Design review of an antibody Fv against a Bacillaceae CxxH/CxxC protein of the BA_5709 family

Target sequence: MKYLIDHKQKLIHKTAYAGDACRFNETPLEEREVSHSKDDIDTLIKTKGYMVCENCYHSNSFIVK

Starting Fv, with each chain numbered sequentially: VH: QVQLKESGPGLVAPSQSLSITCTVSGFSLTSYKVHWVRQPPGKGLEWLGVILPDGGTRYNSALMSRVSISKDNSKSQVFLKMKSLQTDDTAMYYCARLVRLGNTMDDALDYWGQGTSVTVSS VL: QAVVTQESALTTSPGETVTLTCRSSTGDIATLYDANWVQEKPDHLFTGLIGGTSKRVPGVPARFSGSLIGDKAALTITGAQTEDEAIYFCALEGDTHWVFGGGTKLTVL

Folding the sequences together gives this model.
């Protein structure tokens, strides 16, 4: 799986679903990173305050239950 | 109760178009992705495409010239259209909901419709 | 396109542990895909069991678990029950597409 790390917004985008609503095109190229490591992404979320992009992953509270 | 139900024409002649409606209840199409999957007789499943909450679509690249997915959020309906049908398009057609699993990047196709049978007969 | 290979059929008994496997023709599942597992019961009753390779869908019994074993995705049923007799599909979620296996028919005798 290929993930787009947006270091400016501290968001994780899913490349397949990313679009204009994600506003990742406003992030400078040097603040964008591609990763294939789910473990590295989970570390960013857990320890560095990164979140998944709502447009890419459509967060909802039903999953937490 | 989360439910999905497909409704389609049953029998279609070759070279004609197919329209199937997936009616959903218990969730909003503005919050969940919906996938289309088919199963030819005696075979495995084939992914057709997905429609996103914002209306964006993605398709199986092998079929994308013939497949179109749309929806009406207010009617809780998702539509599958296929053109230029041939006998090998005979299958059960399913819609399924994609759900995000916890506050993670993981997801699953948790609820499926019962399917609708489509036969393409010359 | 990738070909997803599963055992065509497996037989187990109530109380036994059984493992179903899923392999991709295009490479290591861990790097290219997230594995999903879907159960089909008669008549065409499909339900999702596992997503993200190892995460249970809420409401799925704890006896179902997902993992990676080498280059394969695996669904393990610990303490199989007669109601687990079904067809189990591996579904590989990639960057731009989904690929399904042919399904494994599990018989519980």
């Amino acid at each position: 799986m290929k993930y787009l790390i947006d270091h400016k917004q501290k968001l994780i985008h899913k490349t397949a679903y990313a679009g204009d609503a994600c506003r990742f095109n406003e992030t400078p190229l040097e603040e964008r990173e591609v990763s294939h490591s789910k473990d590295d992404i989970d570390t960013l979320i857990k320890t560095k305050g990164y979140m998944v992009c709502e447009n890419c992953y459509h967060s909802n509270s039903f999953i937490v239950k | 109760q989360v439910q999905l139900k497909e409704s389609g024409p049953g029998l279609v002649a070759p070279s004609q178009s197919l329209s199937i409606t997936c009616t959903v209840s218990g969730f909003s199409l503005t919050s969940y992705k919906v996938h289309w999957v088919r199963q030819p007789p005696g075979k495995g499943l084939e992914w057709l495409g997905v429609i996103l909450p914002d209306g964006g679509t993605r398709y199986n690249s092998a079929l994308m010239s013939r497949v179109s997915i749309s929806k009406d959020n207010s009617k809780s309906q998702v539509f599958l259209k296929m053109k230029s049908l041939q006998t090998d398009d005979t299958a059960m057609y399913y819609c399924a909901r994609l759900v995000r699993l916890g506050n993670t990047m993981d997801d699953a196709l948790d609820y499926w419709g019962q399917g609708t049978s489509v036969t393409v007969s010359s | 396109q990738a070909v997803v290979t599963q055992e065509s059929a497996l037989t187990t008994s109530p109380g036994e542990t059984v493992t179903l496997t899923c392999r991709s023709s295009t490479g290591d599942i861990a790097t290219l895909y997230d594995a999903n597992w879907v159960q089909e019961k008669p008549d065409h009753l499909f339900t999702g069991l596992i997503g993200g390779t190892s995460k249970r869908v809420p409401g799925v019994p704890a006896r179902f678990s997902g993992s990676l074993i080498g280059d394969k995705a695996a669904l393990t049923i610990t303490g199989a029950q007669t109601e687990d007799e079904a067809i189990y599909f591996c579904a590989l979620e990639g960057d731009t597409h989904w690929v399904f296996g042919g399904g494994t028919k599990l018989t519980v005798l």

The structures and binding outcomes described here were all predicted by computer, and none was measured.

Trial 1. Light D34->Y in CDR-L1 and light D95->S in CDR-L3 were together predicted to diminish binding. Each swap removed a negative charge, but neither the starting Fv nor the variant could be placed reliably on the target, so no contacts explained the decline. The starting design remained the baseline.

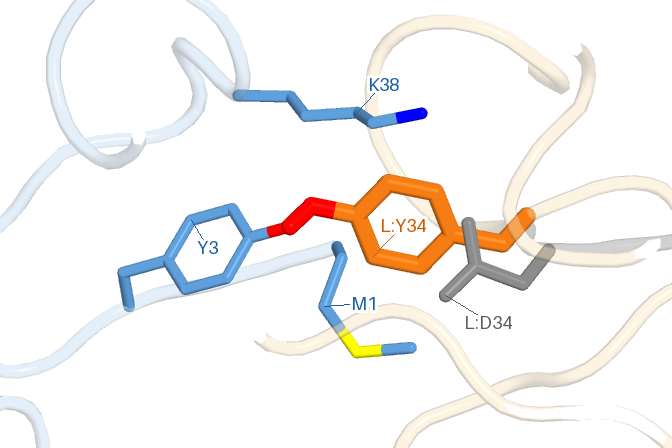
Light D34->Y near target M1, Y3 and K38, with the old side chain in gray, the new one in orange and target residues in blue. Only one of the repeated predictions is pictured each time, with dashes for its possible hydrogen bonds; the discussion ignores those that don't recur across predictions.

Trial 2. With heavy M105->W in CDR-H3 and light G52->E in CDR-L2, predicted affinity was lower. A flexible side chain became a bulky ring and a glycine became an acid. The binding position was still uncertain, leaving no structural explanation, and both swaps were dropped.

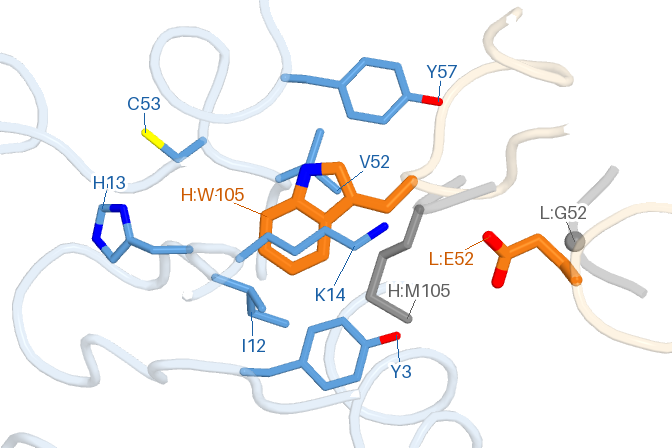
Heavy M105->W and light G52->E, with target Y3, I12, K14, V52 and Y57.

Trial 3. Heavy R58->K in CDR-H2, paired with light D34->F, was predicted to boost binding. A credible pose emerged, in which light F34 lay against target strand residues K2, Y3 and K14, while heavy K58 grazed target A16 and A18. Phenylalanine plausibly suited a patch made of a tyrosine ring and the hydrocarbon stems of lysines. Its share of the gain was unclear, however, and a similar ring had not rescued the pair in trial 1. Both swaps entered the baseline.

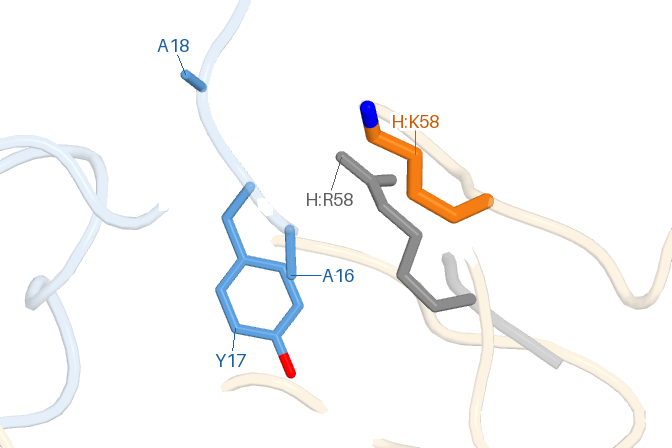
Heavy R58->K beside target A16, Y17 and A18.

Trial 4. Predicted affinity was higher after heavy R100->P in CDR-H3 and light T96->Q in CDR-L3. Heavy R100 had rested on target Y57 and S59, whereas proline sat against target H58. Light T96 had made no lasting contact, but Q96 hydrogen-bonded to the backbone of target T15 and A18, using both its side chain and its own backbone. Proline may have stiffened its loop while the longer glutamine reached exposed peptide groups.

Nearby, heavy S31 gained a backbone hydrogen bond to target H58, and light E93 traded its hydrogen bond to target Y17 for packing against K14 and A16. Heavy P53 lost touch with target H58, and heavy D106 lost its salt bridge to target K38. Both swaps were kept, with neither separately credited.

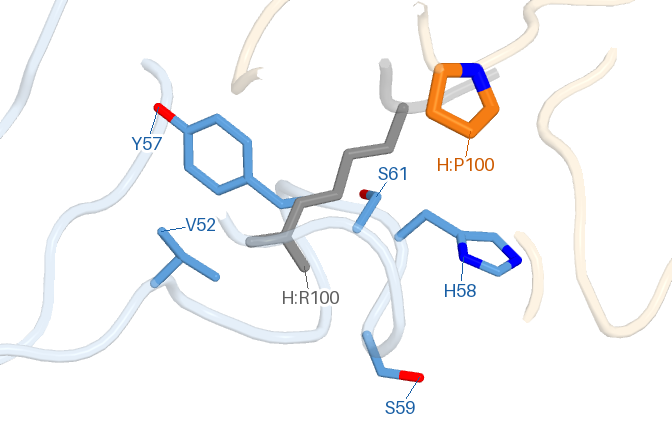
Heavy R100->P with target Y57, H58 and S59.

Trial 5. Heavy L98->F in CDR-H3 and light L32->D in CDR-L1 were predicted to impair binding severely. In the baseline, heavy L98 had leaned on target Y17, and light L32 had only brushed target M1 and K2. The variant had no dependable pose. A larger ring may have crowded the tyrosine, though the new acid could also have been responsible. Neither swap was kept.

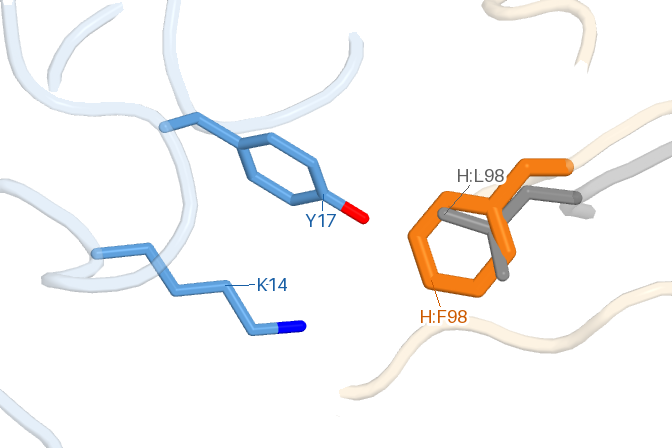
Heavy L98->F near target K14 and Y17.

Trial 6. Combining heavy K33->L in CDR-H1 with light F34->D gave much lower predicted affinity, and the pose became uncertain. Heavy K33 had both lain against target Y17 and hydrogen-bonded to the backbone of target C56, a bond that leucine's side chain could not make. Aspartate also removed the ring that had covered target K2, Y3 and K14. Either loss could have mattered, and the baseline stood.

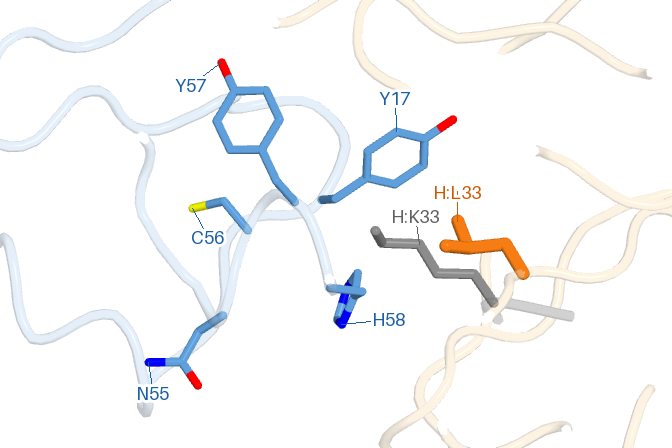
Heavy K33->L with target Y17, N55 and C56.

Trial 7. Heavy P100->R with light G94->N in CDR-L3 was predicted to diminish binding sharply. Heavy P100 had contacted target H58 and light G94 had skimmed target T15 and A16, but the variant could not be positioned with confidence. Arginine had been compatible with a pose in trial 3, so replacing a glycine so close to the target loop may have contributed. The pair was discarded.

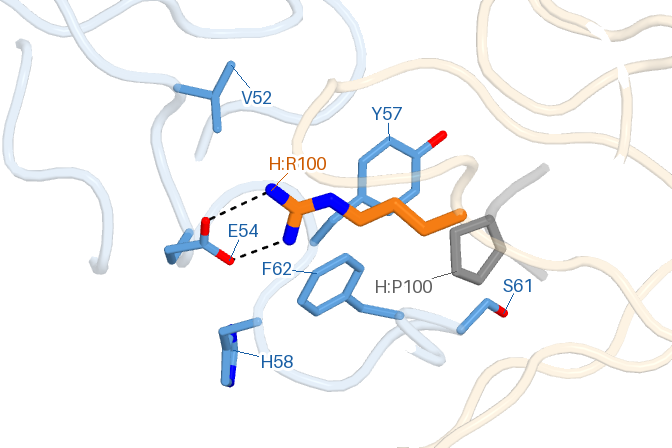
Heavy P100->R near target Y57, H58 and S61.

Trial 8. On its own, heavy P53->K in CDR-H2 was predicted to improve binding. The proline had no persistent contact, while lysine hydrogen-bonded to the backbone of target E54, Y57 and H58. Its long reach and terminal amine probably suited the exposed carbonyls of this loop. Light E93 also regained its hydrogen bond to target Y17 and gave up packing against K14. The swap joined the baseline.

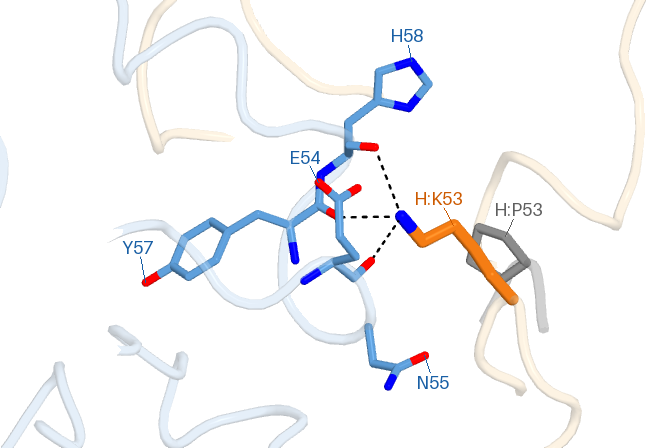
Heavy P53->K beside target E54, N55, Y57 and H58.

Trial 9. Light L32->M left predicted affinity essentially unchanged. Like leucine, methionine made only glancing contact with target M1 and K2, suggesting that this edge position hardly distinguished between the two hydrophobic side chains. The baseline kept leucine.

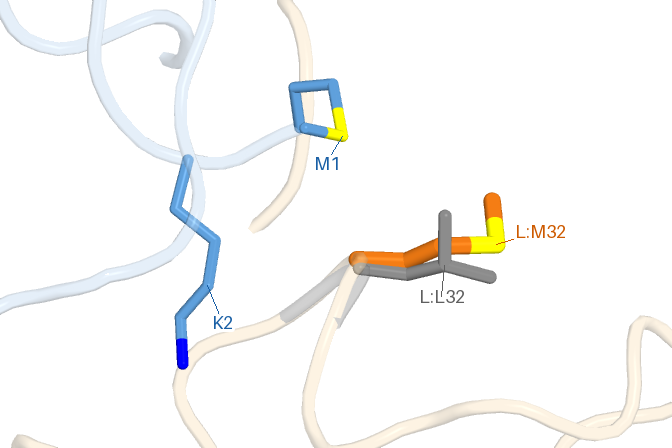
Light L32->M near target M1 and K2.

Trial 10. Heavy M105->Y and light A30->E in CDR-L1 were predicted to impair binding greatly, leaving no trustworthy pose. Heavy M105 had nestled among target Y3, K38, I41, V52, Y57 and F62, and light A30 had made a backbone hydrogen bond to target K2. A rigid tyrosine may have fitted this largely hydrophobic pocket less well than pliable methionine, although the glutamate's effect could not be separated. Both were rejected.

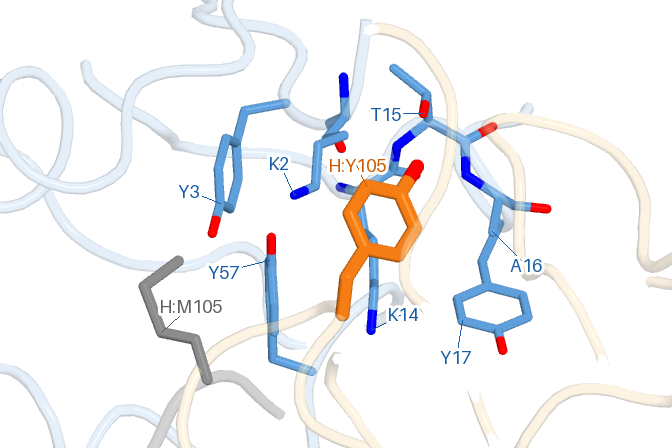
Heavy M105->Y, overlaid on the baseline's pose, with target Y3, K14, Y17 and Y57.

Trial 11. Heavy N103->D in CDR-H3 and light P58->Y in CDR-L2 were predicted to boost binding. Heavy N103 had lightly touched target S61 and F62, and aspartate brushed only F62. Light position 58 had no stable target contact with either side chain. The contacts did not explain the gain, and both swaps were carried forward.

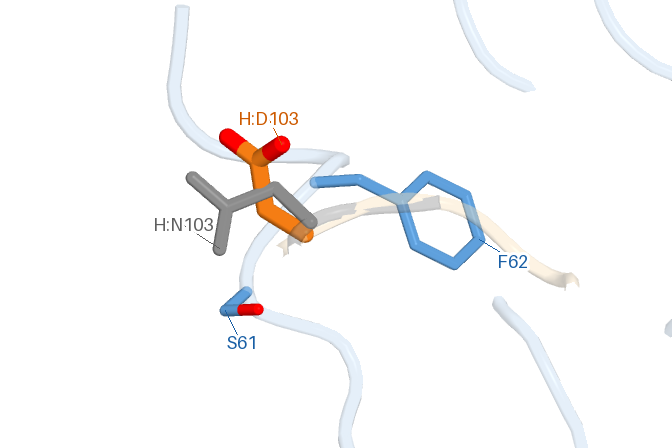
Heavy N103->D near target S61 and F62.

Trial 12. For heavy K58->R with light F34->D, predicted affinity was far lower. Heavy K58 had lain against target Y17 and hydrogen-bonded to the A18 backbone; arginine bonded to the A16 and A18 backbone but lost that packing. Light D34 touched target M1 and formed a salt bridge with K38, in place of phenylalanine's contacts with K2, Y3 and K14.

Heavy V50 also lost target Y17, heavy M105 lost target K38, and light A30 lost its bond to target K2. New contacts from heavy K53, D103 and M105 did not compensate. The added polar interactions seemed a poor exchange for the lost packing, and the baseline was retained.

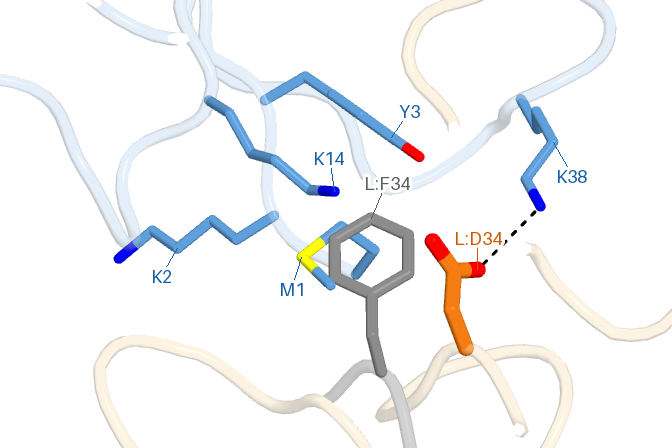
Light F34->D with target M1, K2, Y3, K14 and K38.

Trial 13. Heavy D54->R in CDR-H2 together with heavy M105->F was predicted to diminish binding drastically. Heavy D54 had grazed target A21 and N55, and heavy M105 had fitted among target Y3, K38, I41, V52 and Y57. No convincing pose remained. Every aromatic tried at heavy 105 had now accompanied a decline, hinting at a shape constraint, but always alongside another swap, here a charge reversal. Neither swap was adopted.

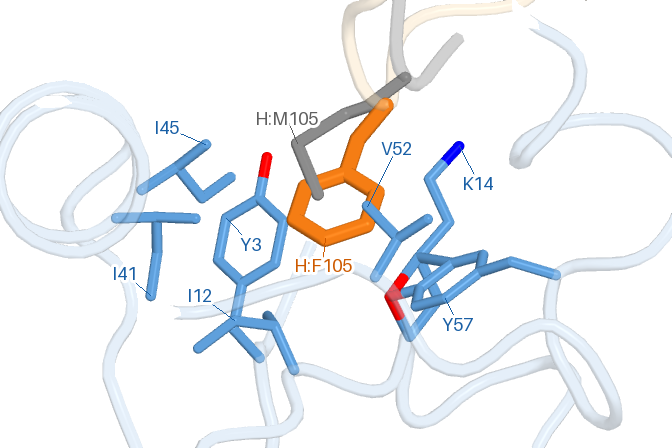
Heavy M105->F among target Y3, I41, V52 and Y57.

Trial 14. Predicted affinity was much lower with heavy K58->R and heavy P100->G. Arginine hydrogen-bonded to the backbone of target Y17 and A18, but neither it nor heavy V50 retained packing against Y17. Glycine kept only a faint contact with target H58 and may have loosened CDR-H3. Heavy K53 and D54 gained contacts with target N55 and A21, respectively, without offsetting the decline. The baseline was unchanged.

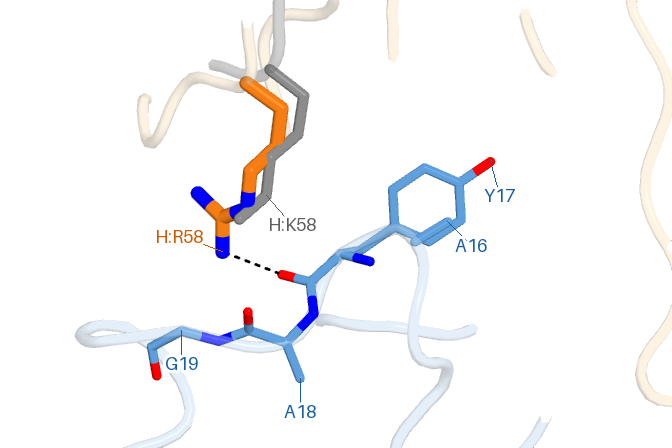
Heavy K58->R beside target A16, Y17, A18 and G19.

Trial 15. Heavy D103->S and light Y33->L in CDR-L1 were predicted to impair binding heavily, and the Fv's placement became unreliable. Heavy D103 had only skimmed target F62, while light Y33 had hydrogen-bonded to target K2 through its backbone. Leucine could in principle make the same bond, so the contacts offered no clear cause. Both swaps were set aside.

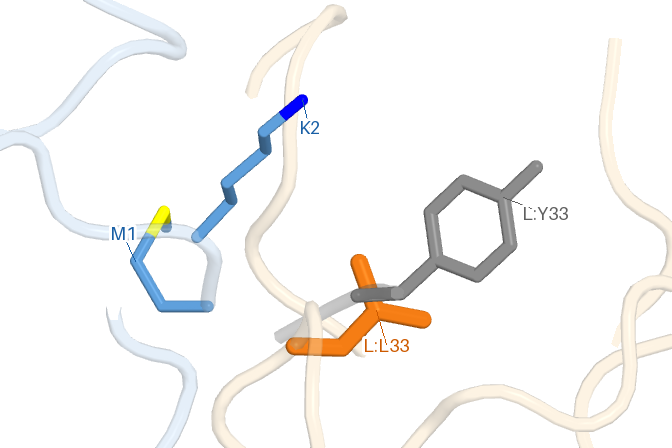
Light Y33->L near target M1 and K2.

Trial 16. The single swap heavy L98->E was predicted to diminish binding steeply. Leucine had supported target Y17, and with glutamate there was no longer a well-defined pose. Placing a charge in this hydrophobic contact was probably costly. Together with trial 5, this suggested a need for a nonpolar side chain of moderate size, and leucine stayed.

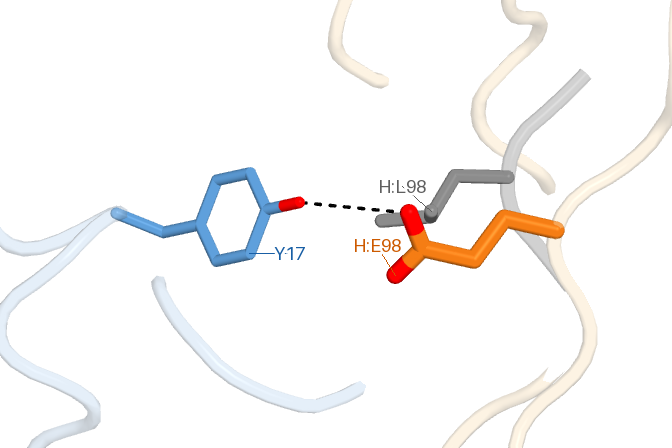
Heavy L98->E beside target Y17.

Trial 17. With heavy D103->W alone, predicted affinity was lower. Tryptophan spread over target S61, F62 and V64, where aspartate had scarcely reached F62. The extra contact did not explain the decline, though added bulk or the lost charge might have. Aspartate was retained.

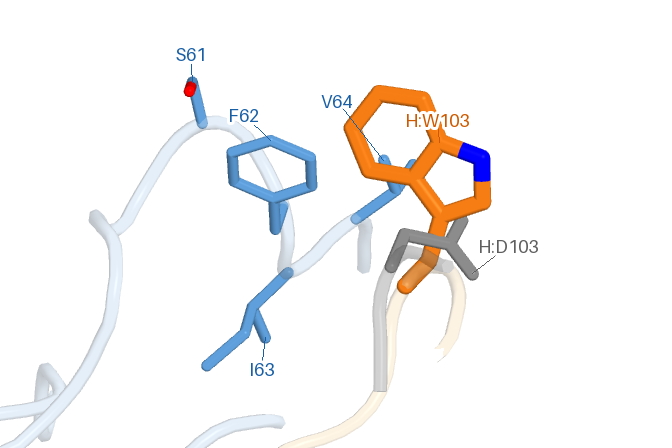
Heavy D103->W with target S61, F62, I63 and V64.

Trial 18. Heavy K58->R by itself was predicted to impair binding. Arginine again exchanged lysine's packing against target Y17 for a hydrogen bond to that residue's backbone, while keeping the bond to A18. Heavy K53, D54 and D103 gained packing with target N55, A21 and F62, respectively. Lysine's slimmer tip probably fitted better beside the tyrosine, and it was kept. The decline was milder than in trials 12 and 14, implying that light F34->D and heavy P100->G had each added to the losses there.

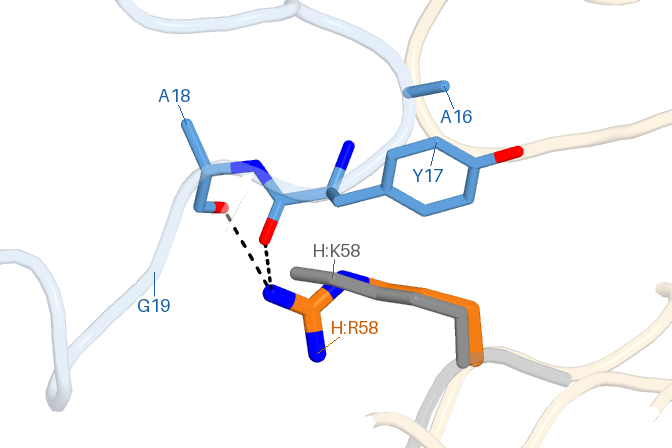
Heavy K58->R with target A16, Y17, A18 and G19.

The best design was the baseline established in trial 11, carrying heavy P53->K, R58->K, R100->P and N103->D, and light D34->F, P58->Y and T96->Q. Its predicted affinity was far higher than that of the starting Fv, although the modelled interface was only moderately confident.

Final sequences: VH: QVQLKESGPGLVAPSQSLSITCTVSGFSLTSYKVHWVRQPPGKGLEWLGVILKDGGTKYNSALMSRVSISKDNSKSQVFLKMKSLQTDDTAMYYCARLVPLGDTMDDALDYWGQGTSVTVSS VL: QAVVTQESALTTSPGETVTLTCRSSTGDIATLYFANWVQEKPDHLFTGLIGGTSKRVYGVPARFSGSLIGDKAALTITGAQTEDEAIYFCALEGDQHWVFGGGTKLTVL

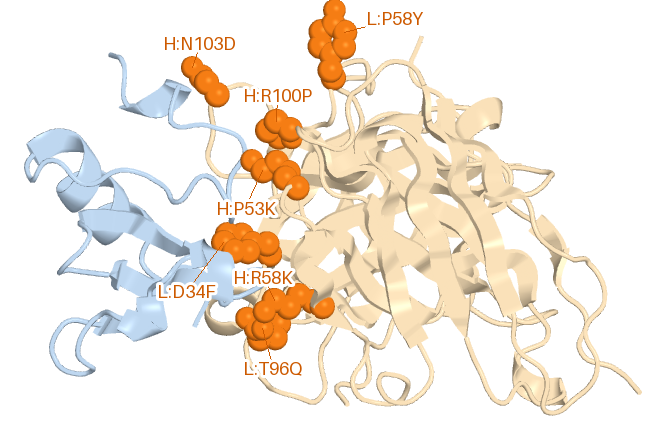
The final complex, with the target in pale blue, the Fv in pale orange and side chains that differ from the start as orange spheres.

The predictions favored a binder that enclosed target Y17, using the aliphatic side chains of heavy V50, L52 and L98, the stems of heavy K33 and K58, and hydrogen bonds from light E93 and W98. They also favored long polar side chains that reached loop backbone: heavy K53 and K33 along target E54 to H58, and light Q96 and heavy K58 at target T15 and A18. Flexible heavy M105 occupied the pocket around target Y3, I41, V52 and Y57, and light F34 covered target K2, Y3 and K14. Heavy P100 and Y32 lay against target H58, while acidic heavy D107 and light E93 paired with target K14.

The clearest things to avoid, each tested alone, were glutamate at heavy 98, arginine at heavy 58 and tryptophan at heavy 103. Paired swaps also argued, less directly, against aspartate at light 34, glycine at heavy 100 and aromatics at heavy 105. Overall, the predictions favored preserving the fit around target Y17 and reaching unused backbone groups over adding bulk at the edge of the interface.